The target is a bacterial TNFR-Cys domain-containing protein.

Target sequence: MIAALLLLACGSAPSAGDVCTAERPCGWGQTCVAGSCVDTACATSAQCPIETFCLEGQCVDGCQQESDCGPGRTCDLLLQECVDAGCIDTQLDCGFREVCDTTTGTCYDAGEQYCRPCQQSVQCGEGNVCFQGYCGVDCNDSECPAGFDCLAFRNGQGQITSFQCVTYCWLYE

Starting binder sequence: MKKEEIEEVLKKIVKMMKENFGLFVEVEIDEEGRNVLLKIYKEKDGKLKQIAFDFLDEKNLERIRERLIKKGLL

This is the structural model for those sequences.
Amino acid sequence: MIAALLLLACGSAPSAGDVCTAERPCGWGQTCVAGSCVDTACATSAQCPIETFCLEGQCVDGCQQESDCGPGRTCDLLLQECVDAGCIDTQLDCGFREVCDTTTGTCYDAGEQYCRPCQQSVQCGEGNVCFQGYCGVDCNDSECPAGFDCLAFRNGQGQITSFQCVTYCWLYE
Amino acid sequence: MKKEEIEEVLKKIVKMMKENFGLFVEVEIDEEGRNVLLKIYKEKDGKLKQIAFDFLDEKNLERIRERLIKKGLL
């Protein structure tokens, strides 16, 4: 393999200090990289910058462990790549109107029923109310997407009659 | 968020809810000044009737503040 690559560059021989193979290793303080000896940059990944790890004496992009990745990132050990850790909590980890799918660690859009314009509650579907010109979405048995709160609504007698996911939608137009 | 930033957001929201929607808001802030309960009232027959309440945590307050700034309202 190394010889084939060098033969493809046939116009010049590599310098004697640059050529190495598994059978002809580099000298002390050097590591064989792609058939050429280079100075050894690391012995452990702790000696490499964040989001790199020590591979065969050189710091390379990627990871071998979680601590090789920066804050909020995790190591995909199969690909040896730092990836975003993904979401765990909808309200903390997702953008506006998104929900965390904890199975995949991804945020997805909750849909256009959130912040749907209205003038009357009848326009918002069964059990939902029109509040501040936008429809609520029932949250009695479910969580609200990020940026929405589950508000309790009262009747004229002061009794709680529904819970609605609402926000200040007019701020997001 | 700093306490001062929370108070600034709340003052603006209360004002806009009254001016834009005719809603009156009573604010209760927790001991740490980071979580807010809004009691929301509508006037009927000369009396204020509570129609809803809202619990705002710090993350939602940060989102609201960012939007108010972006729209030039803070």
């Amino acid at each position: 393999m190394i010889a084939a690559l060098l033969l493809l560059a046939c116009g010049s021989a590599p310098s004697a200090g640059d050529v190495c193979t598994a059978e002809r290793p580099c000298g002390w303080g050097q590591t064989c990289v792609a058939g050429s000896c280079v100075d050894t940059a690391c012995a452990t990944s702790a000696q490499c910058p964040i989001e790199t790890f020590c591979l065969e004496g050189q710091c390379v992009d990627g990871c071998q462990q979680e601590s090789d990745c920066g804050p909020g990132r995790t190591c995909d050990l199969l690909l040896q790549e730092c990836v975003d850790a993904g979401c765990i909590d909808t309200q903390l980890d997702c953008g506006f109107r998104e929900v965390c799918d904890t199975t995949t660690g991804t945020c997805y859009d909750a849909g256009e029923q959130y912040c749907r314009p209205c003038q009357q509650s009848v326009q918002c579907g069964e059990g939902n109310v029109c509040f501040q010109g936008y429809c609520g979405v029932d949250c009695n048995d479910s969580e609200c997407p990020a940026g929405f709160d589950c508000l309790a609504f009262r009747n004229g007698q002061g009794q709680i009659t529904s819970f609605q996911c609402v926000t200040y939608c007019w701020l997001y137009e | 968020m700093k306490k001062e930033e929370i108070e600034e957001v709340l003052k603006k929201i209360v004002k806009m809810m009254k001016e834009n929607f005719g809603l009156f808001v009573e604010v209760e802030i927790d001991e740490e000044g980071r979580n807010v309960l809004l009691k929301i009232y509508k006037e009927k027959d000369g009396k204020l009737k509570q129609i809803a309440f809202d619990f705002l945590d710090e993350k939602n307050l940060e989102r609201i503040r960012e939007r108010l700034i972006k729209k030039g309202l803070l």

Every structure and binding outcome described here was computed, and none was measured.

## Mutant 1: I51Q

Ile51, in the binder's third strand, made a backbone-to-backbone hydrogen bond with target Arg154. With I51Q, predicted affinity stayed about the same, and the starting design remained the current lead. Gln51 made the same bond, probably because a main-chain contact depends little on the side chain attached.

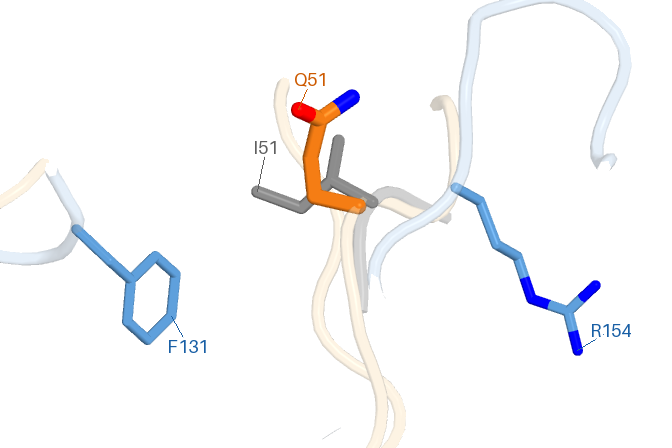
I51Q beside target Phe131 and Arg154, with the old side chain in gray, the new one in orange and the target's residues in blue. The close-ups each come from a single predicted structure, whose polar contacts are dashed; the text follows the consensus of the predictions, so the two can differ.

## Mutant 2: R63I

R63I replaced an arginine in the binder's second helix that hydrogen-bonded to the backbone of target Gln91 and Cys94 and rested against Ala146 and Gly147. The mutant came out behind in the prediction and was dropped. It could not be placed reliably on the target. Isoleucine's side chain is shorter and cannot donate hydrogen bonds, which plausibly accounted for the loss.

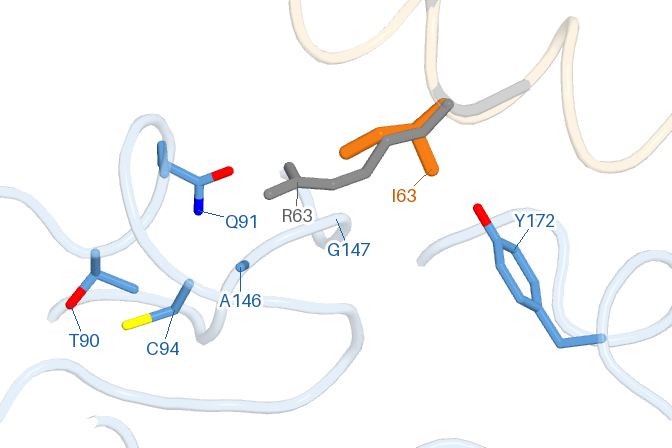
R63I laid onto the earlier design's pose, with target Gln91, Cys94, Ala146 and Gly147.

## Mutant 3: L73Y

L73Y enlarged a loop residue near the binder's C-terminus that only grazed target Leu171. The mutation was computed to be roughly neutral and was not kept. Tyr73 packed against Leu171, and binder Lys71 gained a hydrogen bond to the backbone of target Glu173, so extra contact at this end appeared to add little.

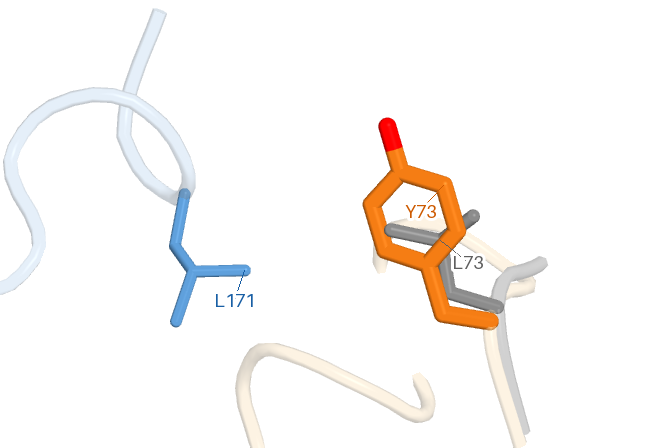
L73Y next to target Leu171.

## Mutant 4: R67Q

Arg67, in the binder's second helix, lay against target Leu171 and Tyr172 and hydrogen-bonded to the Leu171 backbone. With R67Q, predicted affinity rose sharply, and this mutant became the current lead. Gln67 kept both packing contacts but lacked the hydrogen bond, so the contacts alone did not explain the gain. One possibility is that a neutral amide cost less to shield from water than a charged group beside these hydrophobic side chains.

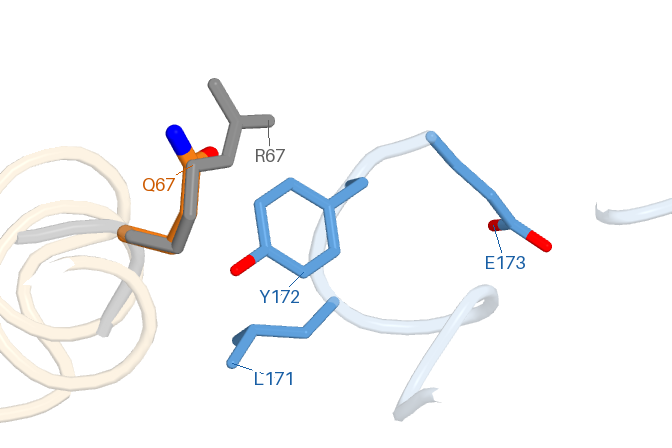
R67Q with target Leu171, Tyr172 and Glu173.

## Mutant 5: R63K

R63K put lysine in place of the binder arginine that bonded to the backbone of target Gln91 and Cys94. The result was expected to be a much weaker binder than the current lead and was set aside. No dependable bound structure emerged. Together with R63I, this suggested that the site needed arginine's reach and its several hydrogen-bond donors, which a positive charge alone could not replace.

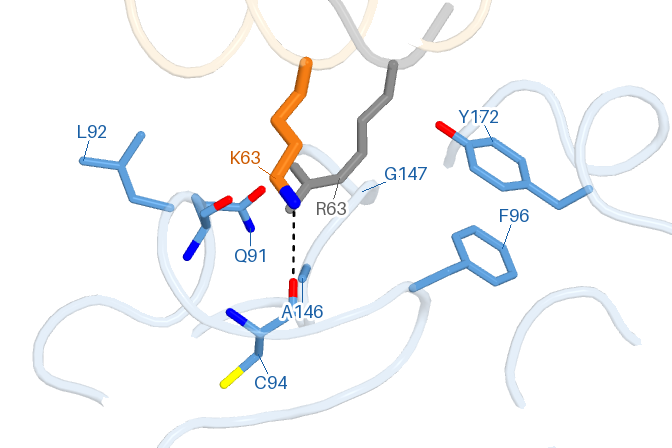
R63K among target residues including Gln91, Cys94, Ala146 and Gly147.

## Mutant 6: I51E

I51E introduced a negative charge where the binder's backbone paired with that of target Arg154. The modelled interface deteriorated, and Ile51 stayed. Glu51 lost the pairing and only brushed target Phe153. Binder Ile13, Leu23 and Gln50 lost their packing against target Tyr168, Phe131 and Arg154, respectively, although binder Asp54 gained a hydrogen bond to Tyr168. Since the similarly shaped glutamine had been tolerated, the charge was the likely cause.

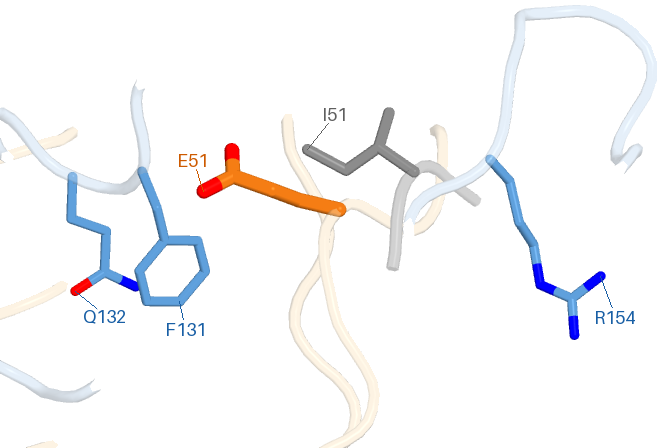
I51E near target Phe131, Gln132 and Arg154.

## Mutant 7: N60G

Asn60, in the binder's second helix, sat against target Gly147 and hydrogen-bonded to its backbone and to Asp149. Removing the side chain with N60G was computed to be strongly unfavorable, leaving the current lead unchanged. Gly60 made no consistent target contact. Binder Phe53 also lost its backbone bond to target Ala152 and its packing against Arg154. The amide probably helped hold the binder in position, and glycine may also have loosened the helix.

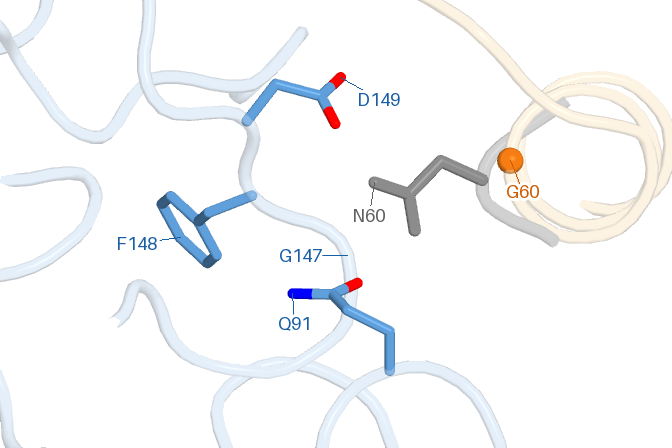
N60G with target Gln91, Gly147, Phe148 and Asp149.

## Mutant 8: Q67K

Q67K placed a positive charge at the binder position that packed against target Leu171 and Tyr172. Predicted affinity fell steeply, so glutamine was retained. The mutant's placement was too uncertain for its contacts to be read. Both lysine and arginine had now trailed glutamine here, consistent with a penalty for positive charge beside this patch.

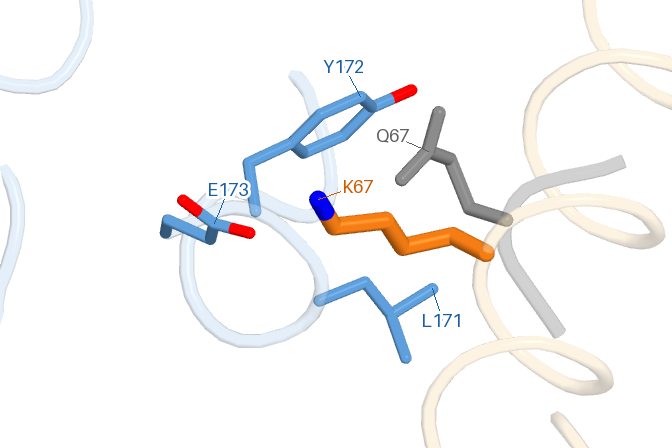
Q67K alongside target Leu171, Tyr172 and Glu173.

## Mutant 9: N60Q

N60Q lengthened the binder amide that contacted target Gly147 and Asp149. It came out about level in the prediction and was not carried forward. Gln60 preserved both hydrogen bonds and the packing against Gly147, while contacts elsewhere were both gained and lost. Set against N60G, this suggested that having a hydrogen-bonding side chain mattered more than its exact length.

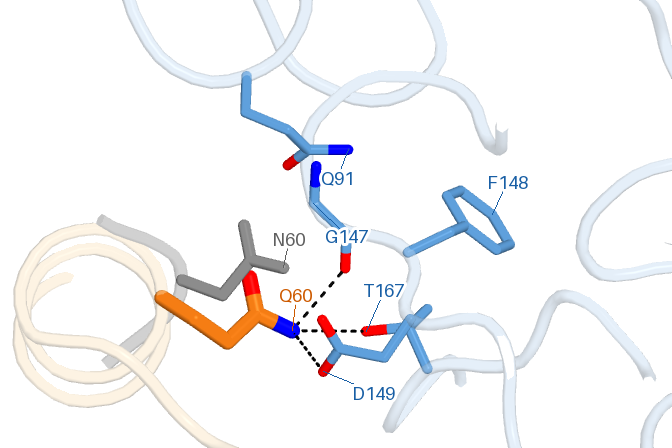
N60Q among target residues including Gln91, Gly147 and Asp149.

## Mutant 10: I51M

I51M offered a flexible hydrophobic side chain where binder Ile51 made its main-chain bond with target Arg154. Predicted affinity hardly moved, and the current lead stood. Met51 kept that bond and reached target Phe131, while binder Gln50 gained a hydrogen bond to Arg154. The added contacts brought no clear benefit, as would fit a position that contributed mainly through its backbone.

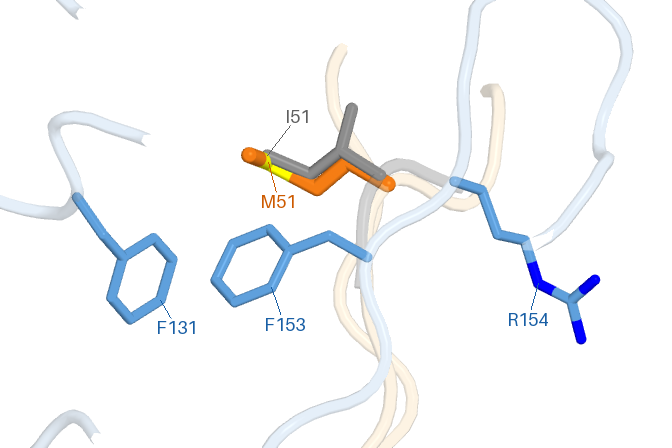
I51M beside target Phe131, Phe153 and Arg154.

## Mutant 11: I40T

Ile40, in the binder's second strand, packed against target Phe131, and I40T made it smaller and more polar. This mutant came out far behind in the prediction and was discarded. Thr40 scarcely reached the ring, and a new contact between binder Met17 and target Gln132 did not compensate. Covering Phe131 probably required more hydrophobic bulk than threonine provided.

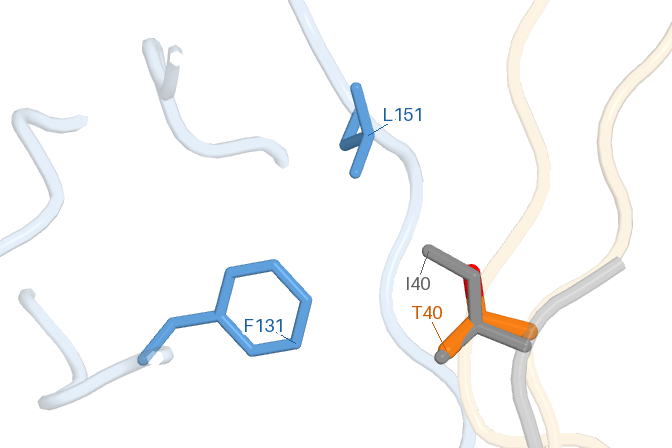
I40T with target Phe131 and Leu151.

## Mutant 12: L68Y

L68Y put an aromatic ring in the binder's second helix, where Leu68 touched target Leu171. The mutation was computed to be highly unfavorable and was not kept. The model gave no trustworthy binding geometry, so contacts could not supply a reason. Tyrosine may have been too bulky, or its hydroxyl too polar, for the space leucine occupied.

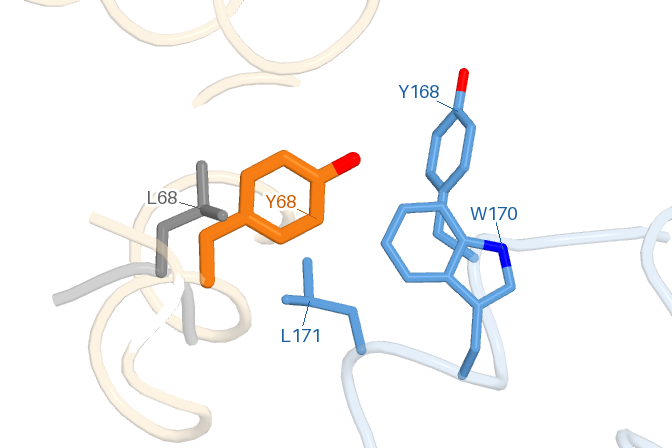
L68Y laid onto the earlier design's pose, with target Tyr168, Trp170 and Leu171.

## Mutant 13: F53E

Phe53, in the binder's third strand, shared a backbone hydrogen bond with target Ala152 and packed against Ala152, Arg154 and Ile160. With F53E, the modelled interface deteriorated badly, and phenylalanine stayed. Glu53 formed a salt bridge with Arg154 but gave up the packing and the backbone bond. An ion pair was apparently a poor exchange for a ring that fitted this surface and may have steadied the strand pairing.

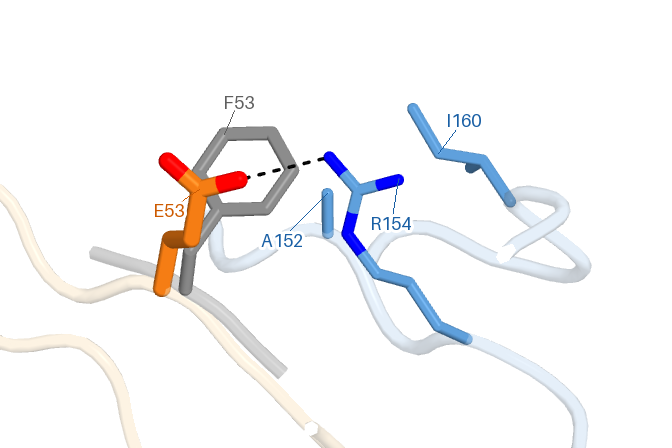
F53E next to target Ala152, Arg154 and Ile160.

## Mutant 14: A52S

A52S added a hydroxyl to a small residue in the binder's third strand that rested against target Phe153. The mutant was expected to be a weaker binder and was dropped. Ser52 hydrogen-bonded to the backbone of target Ala152, while binder Phe53 lost its own bond to that backbone and its packing against target Arg154. The hydroxyl may have competed with the pairing between the strands.

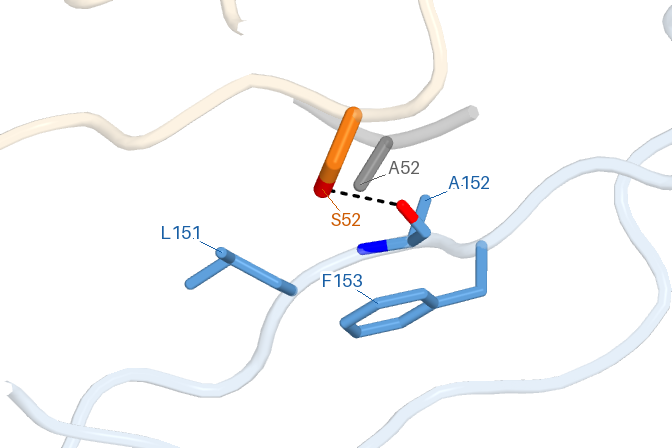
A52S with target Leu151, Ala152 and Phe153.

## Mutant 15: I64V

I64V trimmed one carbon from a residue in the binder's second helix that packed against target Tyr168. The modelled interface improved greatly, making R67Q/I64V the current lead. Val64 touched target Leu171 as well as Tyr168. Binder Asp57 gained packing against target Gln91, and binder Asn60 and Gln50 gained hydrogen bonds to target Gln91 and Arg154, respectively. These scattered gains suggested that the smaller side chain let the binder settle more closely.

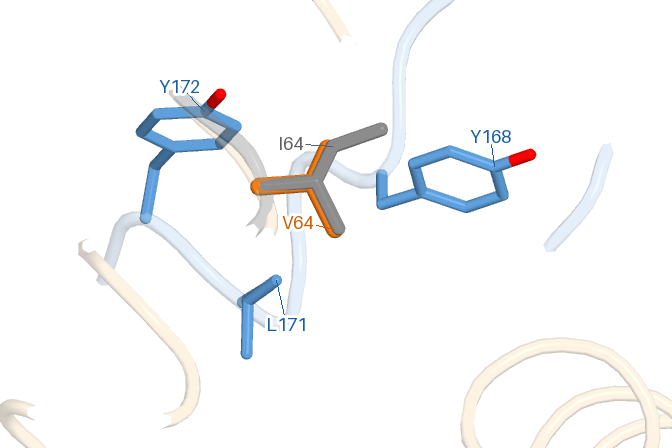
I64V near target Tyr168, Leu171 and Tyr172.

## Mutant 16: I51Q

I51Q was next made in the R67Q/I64V background, where binder Ile51 still paired with the backbone of target Arg154. Predicted affinity was essentially unchanged, and the mutation was left out. Gln51 kept the pairing and touched target Phe131, and binder Asp54 no longer sat close to the like-charged target Asp149. As before, position 51 seemed to tolerate an uncharged replacement without profiting from it.

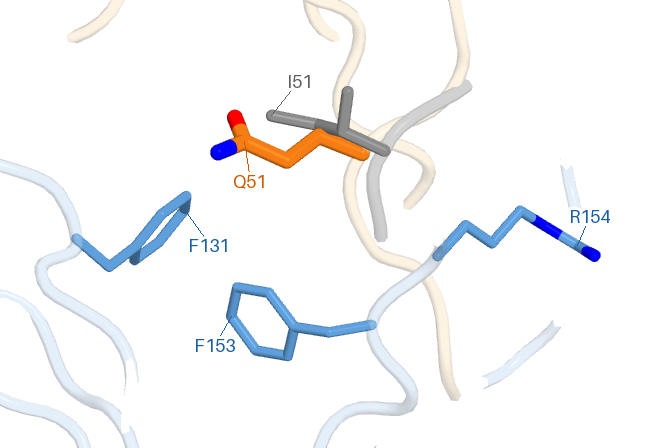
I51Q alongside target Phe131, Phe153 and Arg154.

## Mutant 17: F53W

F53W enlarged the binder ring that lay across target Ala152, Arg154 and Ile160. In the prediction it came out far behind the current lead, which was retained. Trp53 kept the backbone bond and packing with Ala152 but lost contact with the other two residues. Taken with F53E, this pointed to a need for phenylalanine's particular size and shape, beyond aromatic character alone.

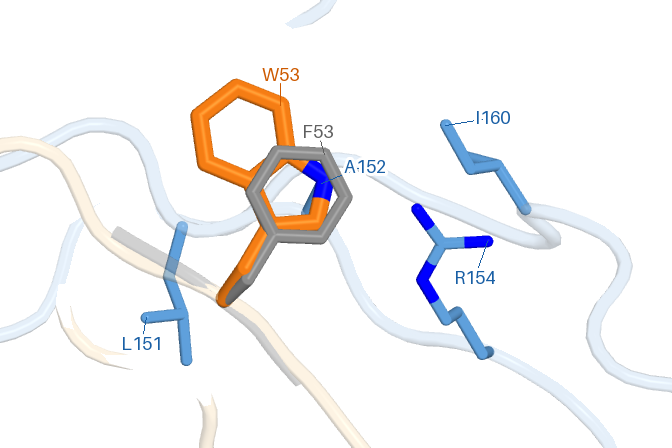
F53W with target Leu151, Ala152, Arg154 and Ile160.

## Mutant 18: Q67K

With Val64 in place, Q67K again replaced the binder glutamine resting against target Leu171 and Tyr172. Predicted affinity fell by a wide margin, and the mutation was rejected. Lys67 kept both local contacts, but binder Leu23 and Asp57 lost their packing against target Gln132 and Gln91, respectively, and binder Gln50 lost its hydrogen bond to target Arg154. Accommodating the charge may have shifted the binder enough to disturb distant contacts.

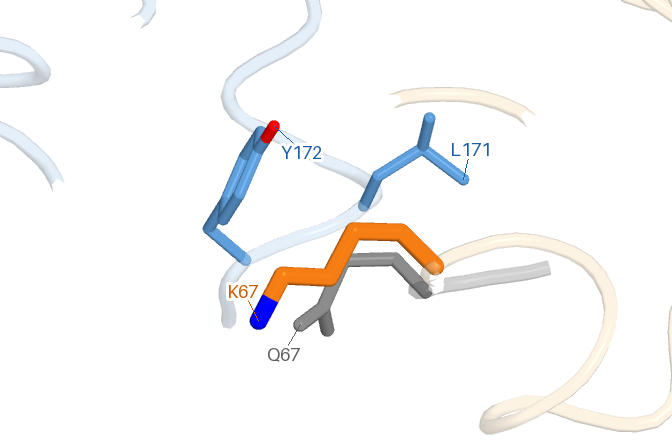
Q67K beside target Leu171 and Tyr172.

## The best design and what the predictions favored

The best design was I64V/R67Q, which came out far ahead of the start in the prediction and had a confidently modelled interface.

Final binder sequence: MKKEEIEEVLKKIVKMMKENFGLFVEVEIDEEGRNVLLKIYKEKDGKLKQIAFDFLDEKNLERVREQLIKKGLL

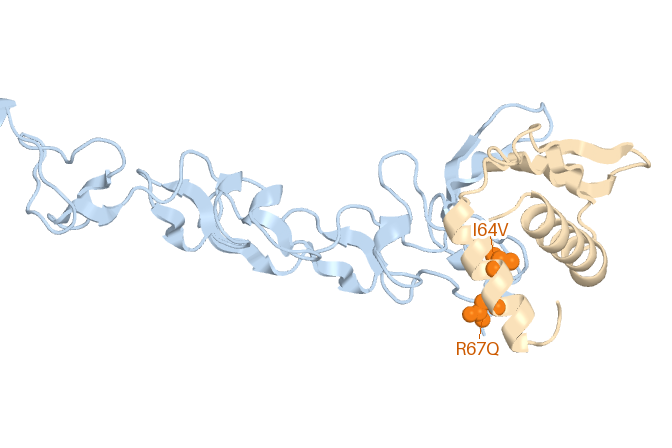
The whole final complex, with the target in pale blue, the binder in pale orange and the I64V/R67Q side chains as orange spheres.

The predictions favored modest, uncharged side chains where the binder's second helix met target Tyr168, Leu171 and Tyr172: valine over isoleucine at 64, glutamine over arginine or lysine at 67, and leucine over tyrosine at 68. Earlier in that helix, they favored side chains that hydrogen-bond to the target's backbone. Binder position 63 preferred arginine, which reached target Gln91 and Cys94, to either lysine or isoleucine. Position 60 accepted asparagine or glutamine against target Gly147 and Asp149, but not glycine.

Along target Ala152 to Arg154, the predictions favored intact backbone pairing with the binder's third strand, with alanine at 52 and phenylalanine at 53. Binder position 51 was more permissive, accepting isoleucine, methionine or glutamine. Nearby, binder position 40 preferred the hydrophobic bulk of isoleucine against target Phe131. The changes to avoid in these strands were glutamate at 51 or 53, serine at 52, tryptophan at 53 and threonine at 40. A new hydrogen bond or salt bridge did not raise predicted affinity when it came at the cost of strand pairing and packing.